# Designing a minibinder for bacterial ribosomal protein bS18, change by change

The target is small ribosomal subunit protein bS18 from Bacteria.

Target sequence: MSYIKRKKAFTGRKKVCYFCEENIQYIDYKNTELLNKYISATGQIKAKSVSGTCAKHQRKVATAVKRARFIALMPFTIVRTRTMSK

Starting minibinder: SYLMDRIEDLIERAERLMRRVERAESLRMLYIYQEMRDALEAEADRVENRVDAMEYSEERRRLEEMLEELFDILDEISDLLIEMAREFRQQ

Here is the predicted structure of the unmutated complex.
Amino acid sequence: MSYIKRKKAFTGRKKVCYFCEENIQYIDYKNTELLNKYISATGQIKAKSVSGTCAKHQRKVATAVKRARFIALMPFTIVRTRTMSK
Amino acid sequence: SYLMDRIEDLIERAERLMRRVERAESLRMLYIYQEMRDALEAEADRVENRVDAMEYSEERRRLEEMLEELFDILDEISDLLIEMAREFRQQ
């Protein structure tokens, strides 16, 4: 009949949008602590495939980050001495 | 359709806003344009919610494509606002 359940550890990985799970409808551009979790070391907004953020919330995160950059609350900084390949 | 006309109007207003940002002469103008960009995105979000409530159809698919174009324009405006604000602050 039924003998063995599949193991889920390798094939069942799910990325869940943090904002959907927490039922967050507004992403505050002044909350730089939160927004920094979605920014790479080079200042780029992390891809949704990396963060698990859904398409709509990814757009809202990008908007909030760019709004913060516009008013100089979050710098857009590229570390020049660290971009050289080794 | 009503939603199609709404999205076409939003695209035209976003394109005009981008041209205004390109010609901005001060940080004060850029702050005004940032507020206008945010208002357009809020309108676009409400239209998107209406489109998301539609049953799947060719019409819905076309509206989704138009919304993608609109959001792309709004994103470009954000990048331009940031770039120009940096330039004004360095002068």

The structures and the outcomes below are all computed; they reflect how good each modelled interface looks, and no experiment stands behind them.

## 1. Q34F/E35L

What happens when two neighboring polar residues on the binder's helix 2 become hydrophobic, with Q34 changed to phenylalanine and E35 to leucine?

Prediction: the pair is predicted to strengthen binding compared with the starting design, which is the first baseline. Q34 already packs against the target's F70. F34 keeps that contact and adds R67, while L35, where E35 had no steady partner, just reaches R82. The pose also shifts: binder residues L27 and Y31 now pack on M74, and L27 on P75, while R86 and R89 lose their earlier contacts with F76 and F70. A likely reason for the gain is that a greasy, aromatic side chain suits F70 better than an amide does. Both changes carry forward into the new baseline.

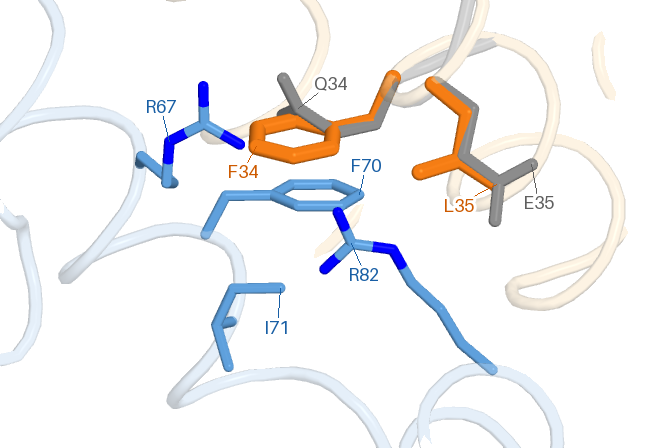
Close-up of Q34F/E35L, with the old side chains gray, the new ones orange and target residues R67, F70, I71 and R82 blue. Throughout, dashed lines are the polar contacts of just the one model drawn; the text counts only contacts that most of the models share.

## 2. E43Q/E58R

Does charge matter at E43 on helix 2 and E58 on helix 3, if the first becomes a neutral glutamine and the second a positive arginine?

Prediction: the two changes together are predicted to be harmless, leaving affinity about where it was. Neither glutamate has a steady contact with the target, and neither replacement finds one. The simplest inference is that these positions lie outside the interface, so their charge has little to act on. The baseline stays as it was.

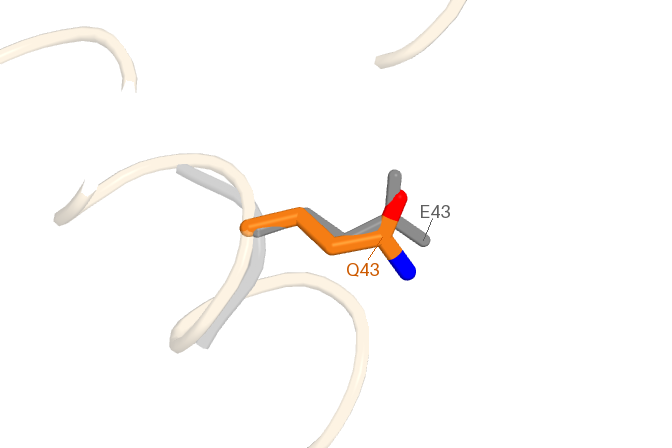
Close-up of E43Q, with no target residue near enough to be drawn.

## 3. L30F/F34D/I82D

How does the interface respond to a larger ring at L30 and to aspartates at F34, also on helix 2, and I82, on helix 3?

Prediction: this triple change is predicted to be severely harmful. In the baseline, all three residues pack on the target's F70, with F34 also touching R67 and I82 also touching K66 and R69. The model no longer settles on a reliable placement for the variant, so its new contacts can't be read. Two acids placed against a hydrophobic phenylalanine probably account for much of the loss, though the share owed to L30F is unknown. None of the three is kept.

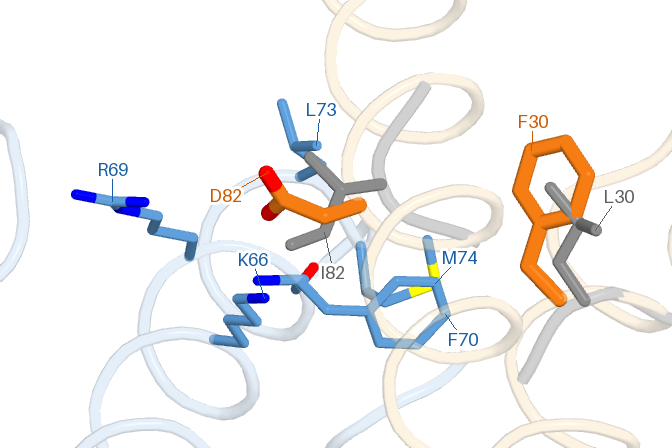
Close-up of L30F/I82D laid onto the earlier pose, with target residues K66, R69, F70, L73 and M74.

## 4. D38E/D45N/E83R

Can the binder's charges be rearranged by lengthening the acid at D38, neutralizing D45, both on helix 2, and reversing the charge of E83 on helix 3?

Prediction: predicted affinity increases. D38 already forms a salt bridge with the target's R67; E38 keeps it and packs on R67 as well. N45 gives up a salt bridge with K60 and only grazes R59 and K60, and position 83 has no steady target contact before or after. Elsewhere, F34 gains I71, while E41 loses its hydrogen bond and packing on T63. The longer acid may simply cover R67 better, but the three changes come together and the credit can't be divided. All three join the baseline.

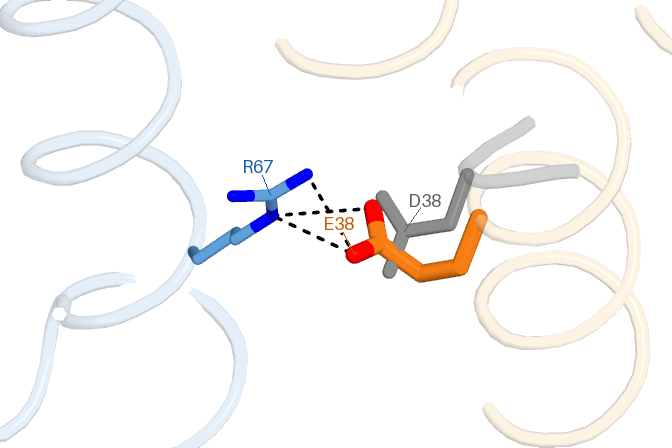
Close-up of D38E beside target residue R67.

## 5. E38Q/F71E/R86L

What if E38 on helix 2 loses its charge, while on helix 3 F71 becomes an acid and R86 a leucine?

Prediction: the combination is predicted to weaken binding. Q38 loses the salt bridge with R67 and hardly contacts it. E71, by contrast, gains on paper: where F71 only packs on the target's R59, the glutamate packs, forms a salt bridge and makes a hydrogen bond through its own backbone. L86 still packs on L73, as R86 does. The lost charge pairing at R67 is a plausible cause, and the new bonds to R59 evidently don't make up the difference. The baseline is unchanged.

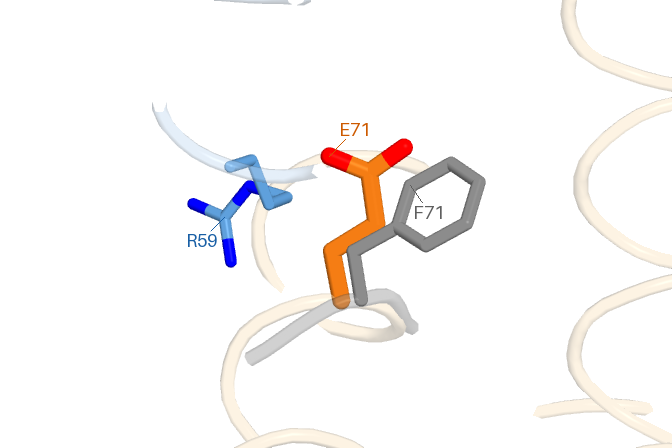
Close-up of F71E beside target residue R59.

## 6. F34M/E48P/R86H

Can methionine stand in for F34, proline for E48 in the same helix, and histidine for R86 on helix 3?

Prediction: together, these changes are predicted to destabilize the complex. F34 packs on R67, F70 and I71, whereas M34 keeps only F70. E48 packs on K56 and forms salt bridges with K56 and R59; P48 has no steady contact at all, and nearby D52 loses its own salt bridge with K56. H86 stays packed on L73. E41 regains T63, which isn't enough to compensate. Proline carries no charge for these basic residues and tends to disrupt helices, so it is a reasonable suspect, alongside the smaller reach of M34. The baseline keeps its original residues.

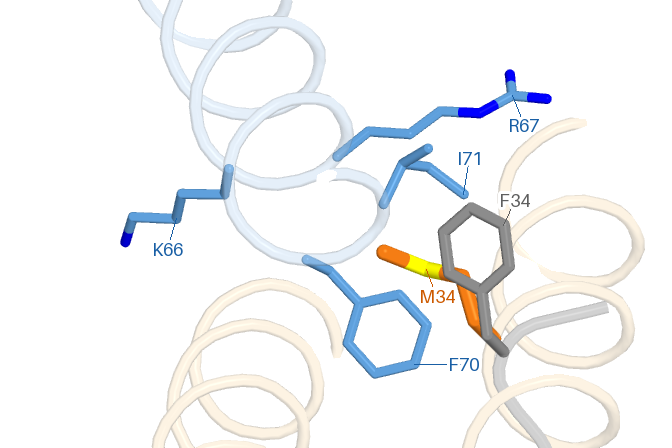
Close-up of F34M with target residues K66, R67, F70 and I71.

## 7. R37A/I82T

R37 on helix 2 sits close to the target's R67, a pairing of like charges. Does trimming it to alanine, together with I82T on helix 3, change the outcome?

Prediction: this double change is predicted to be harmful. A37 removes the like-charge pairing and leaves only a glancing contact with R67. I82 packs on K66, R69 and F70, but T82 merely brushes K66, F70 and L73. Threonine is smaller and more polar than isoleucine, which probably costs hydrophobic packing at F70. Any relief from removing R37 doesn't rescue the pair, and the baseline stands.

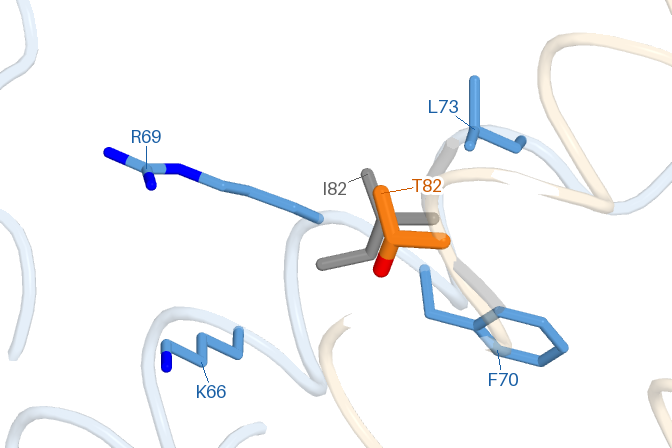
Close-up of I82T with target residues K66, R69, F70 and L73.

## 8. R62M/R86Q

Are two arginines on helix 3 needed, or can R62 become methionine and R86 glutamine?

Prediction: the swap is predicted to be harmless. R62 has no steady target contact, and M62 finds none either. R86 packs on the target's L73, and Q86 does the same. It seems that the positive charge at 86 is dispensable as long as some side chain still covers L73. With no clear gain, neither change is adopted.

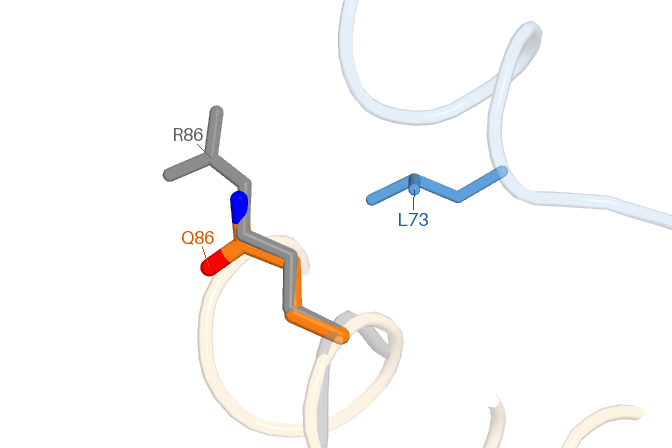
Close-up of R86Q beside target residue L73.

## 9. E41Y/L81K

What do a tyrosine at E41 on helix 2 and a lysine at L81 on helix 3 do to the complex?

Prediction: predicted affinity drops sharply. Y41 packs on T63, where E41 only skims T63 and R67. K81 still packs on F70, as L81 does, and D79 picks up packing on K66, while Y31 loses V79. Contact counts alone would not foretell so large a fall. One inference is that a charged lysine is a poor partner for the hydrophobic F70 even while touching it, though E41Y may share the blame. The baseline remains in place.

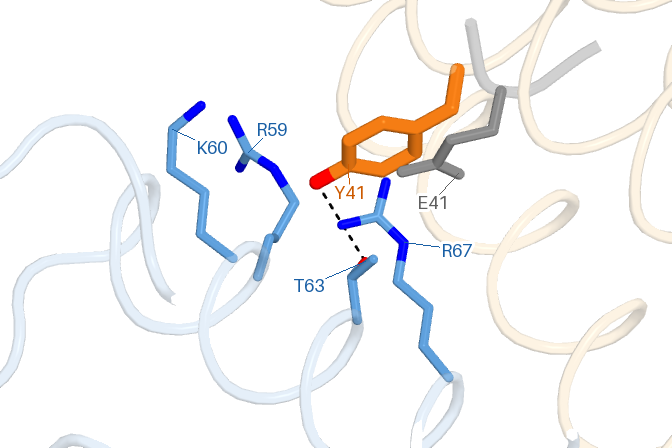
Close-up of E41Y with target residues R59, K60, T63 and R67.

## 10. D79L/R86M

If D79 on helix 3 loses its charge to become leucine, and R86 becomes methionine, does the complex suffer?

Prediction: the pair is predicted to make little difference. D79 forms a salt bridge with the target's K66; L79 gives that up but packs on K66 instead. M86 keeps the packing on L73. The neighboring D75 still pairs with K66, which may be why losing one acid here is tolerated. The baseline keeps D79 and R86.

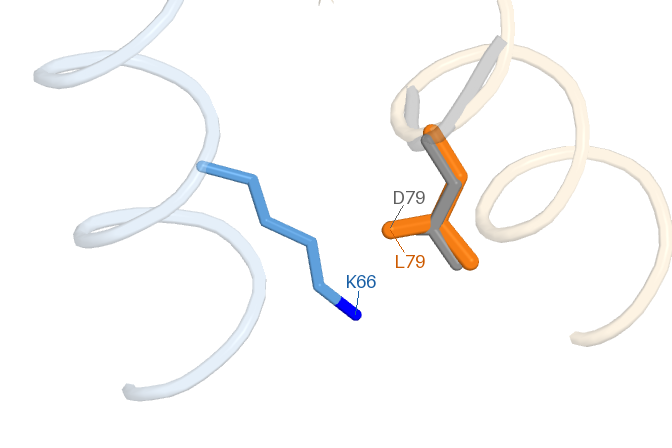
Close-up of D79L beside target residue K66.

## 11. Y31N/E48Y/R89F

How do three swaps fare together: Y31 to asparagine and E48 to tyrosine on helix 2, and R89 to phenylalanine on helix 3?

Prediction: the trio is predicted to weaken binding severely. Y31 packs on M74, I78, V79 and R82, while N31 only grazes F70 and M74. Y48 still packs on K56 but loses the salt bridges with K56 and R59, and D52 loses its own with K56. R89's side chain hydrogen-bonds to the backbone of L73, a bond F89 can't make; it just touches that residue. Small, polar asparagine is probably a poor substitute for tyrosine on this largely hydrophobic patch, but three losses overlap here. All three changes are dropped.

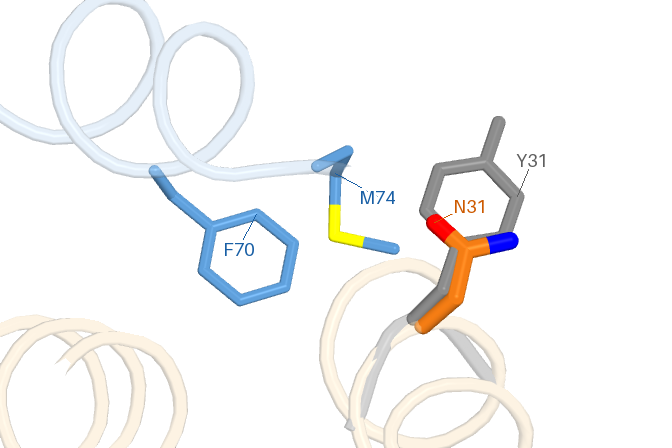
Close-up of Y31N, the old binder laid onto the new pose, with target residues F70 and M74.

## 12. F34L/L35D

Does leucine suffice at F34, and can its helix 2 neighbor L35 turn acidic?

Prediction: this pair is predicted to be strongly harmful. L34 still packs on R67 and F70 but loses I71. D35 gives up the packing on R82 and barely reaches R67. The disturbance spreads, as Y31 trades M74 and I78 for F70, and L27 loses P75. Leucine lacks the aromatic ring of F34, and aspartate lacks the greasy bulk of L35; either could contribute, and the design doesn't separate them. The baseline holds.

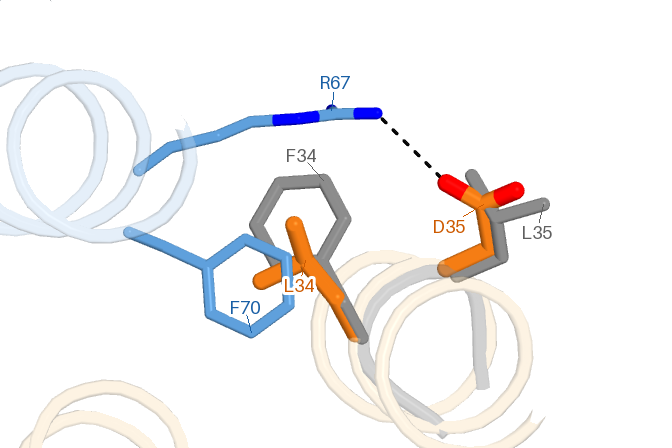
Close-up of F34L/L35D, the old binder laid onto the new pose, with target residues R67 and F70.

## 13. R28Q/Y31V/L35K

What follows when three helix 2 residues change at once, with R28 becoming glutamine, Y31 valine and L35 lysine?

Prediction: the set is predicted to weaken binding. Y31's four partners shrink to one, since V31 packs only on M74. K35 loses R82, and Q28 loses the light touch R28 has on I78 and R82. Valine is hydrophobic but much smaller than tyrosine, so lost coverage is the likely issue there, while a lysine at 35 brings positive charge toward an already basic neighborhood. The baseline is kept.

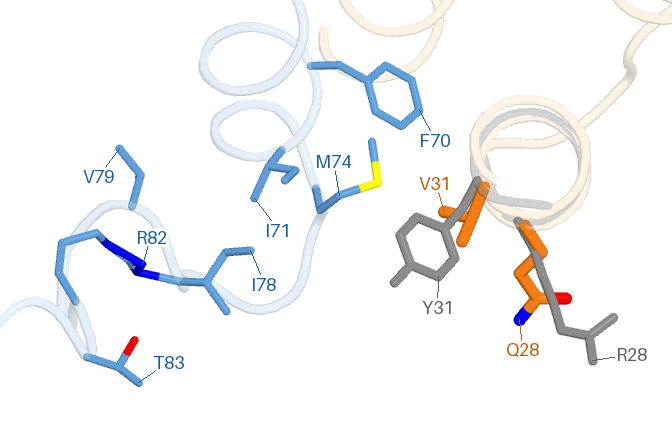
Close-up of R28Q/Y31V with target residues F70, I71, M74, I78, V79, R82 and T83.

## 14. F71T/L81V

Can two hydrophobic residues on helix 3 be made smaller, with F71 becoming threonine and L81 valine?

Prediction: the two reductions are predicted to be harmful. On contacts alone they look mild: T71 still packs on the target's R59 and V81 on F70, and the only listed loss is I82's packing on R69. Smaller side chains probably bury less surface, but the contacts don't fully explain the result. F71 and L81 stay.

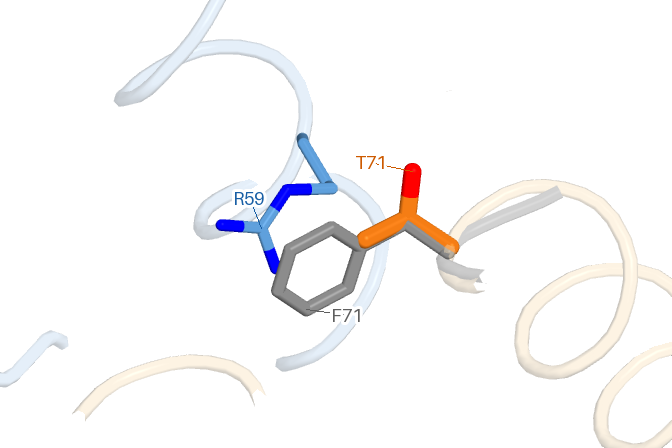
Close-up of F71T beside target residue R59.

## 15. L27E/D79E

Is a hydrophobic residue required at L27 on helix 2, and does a longer acid serve at D79 on helix 3?

Prediction: predicted affinity is essentially unchanged. L27 packs on M74 and P75, and E27 keeps only P75. E79 holds the salt bridge with K66 and adds packing on it, and R89 gains packing on L73. These small gains may offset the lost contact with M74, though the two changes aren't tested apart. The baseline does not move.

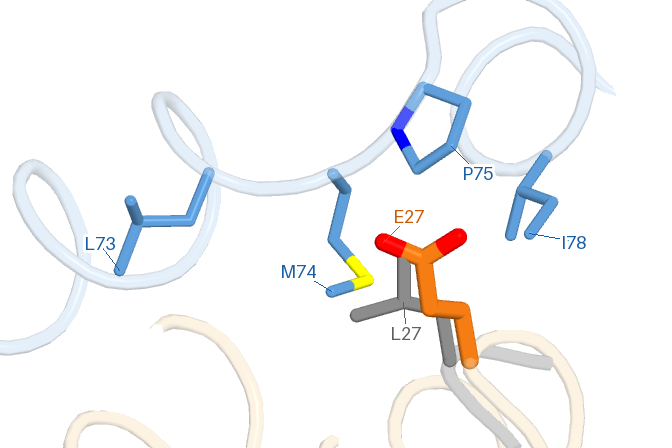
Close-up of L27E with target residues L73, M74, P75 and I78.

## 16. R37E/L81S/A85E

What if R37 on helix 2 reverses its charge, while on helix 3 L81 shrinks to serine and A85 becomes glutamate?

Prediction: the triple change is predicted to destabilize the complex badly. E37 replaces a like-charge pairing with a salt bridge to R67, and E41 gains one too, but E38 loses both its salt bridge and its packing there. S81 still packs on F70, and E85 still packs on F70 and L73, yet L30 loses F70. Polar and acidic groups against these hydrophobic residues are the likely problem, outweighing a better charge match at R67. The baseline survives intact.

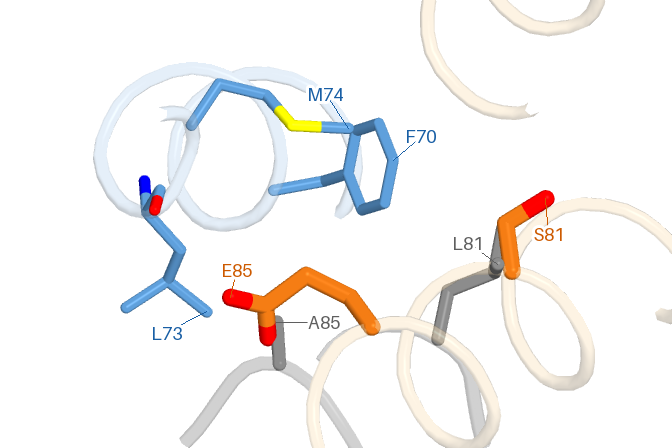
Close-up of L81S/A85E with target residues F70, L73 and M74.

## The best design overall

The best design is the one reached with D38E/D45N/E83R on top of Q34F/E35L. Its predicted affinity is far higher than that of the starting design, and its modelled interface is confident.

Final sequence: SYLMDRIEDLIERAERLMRRVERAESLRMLYIYFLMREALEAEANRVENRVDAMEYSEERRRLEEMLEELFDILDEISDLLIRMAREFRQQ

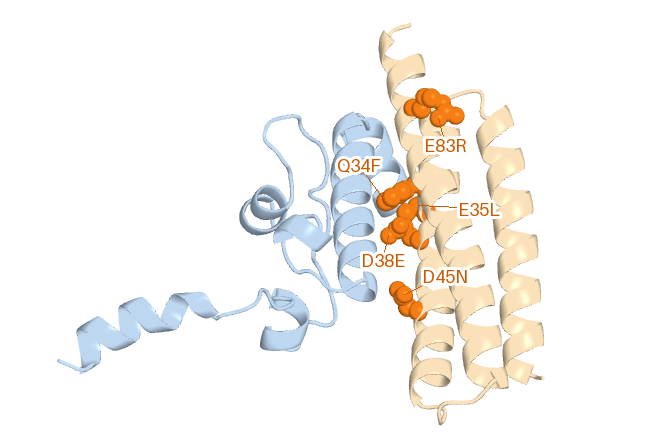
The whole final complex, with the target pale blue, the binder pale orange and the side chains that differ from the start shown as orange spheres.

## What this target wants from a binder

The predictions favor a hydrophobic center ringed by acids. At the center is the target's F70, covered by L30, F34, L81, I82 and A85 of the binder. Position 34 appears to want an aromatic ring: every design replacing F34 with aspartate, methionine or leucine is predicted to be worse. Leucine at 81 and isoleucine at 82 look similarly hard to replace, and the small alanine at 85 fares poorly as glutamate. Along the stretch from M74 to R82, Y31 offers broad coverage that asparagine and valine don't match, and L35 seems better left hydrophobic.

Around this center the target is basic, and acids suit it. E38 pairs with R67, E48 with K56 and R59, D52 with K56, and D75 with K66. The acids at 38 and 48 do worse in every design that removes them, while 52 and 75 are never changed. More charge pairing isn't always better, however: new salt bridges at 71 and 37 come in designs predicted to be worse.

Some positions look forgiving. D79 tolerates leucine or glutamate, L27 tolerates glutamate, and R86 tolerates glutamine or methionine, each in a pair predicted to be neutral. Positions 43, 58 and 62 seem to lie outside the interface.

What to avoid, then, is charge or small polar groups against F70, loss of bulk at 31 and 34, and loss of the acids facing R67, K56 and R59. Because every design combines at least two changes, these are leanings for each position, not isolated effects.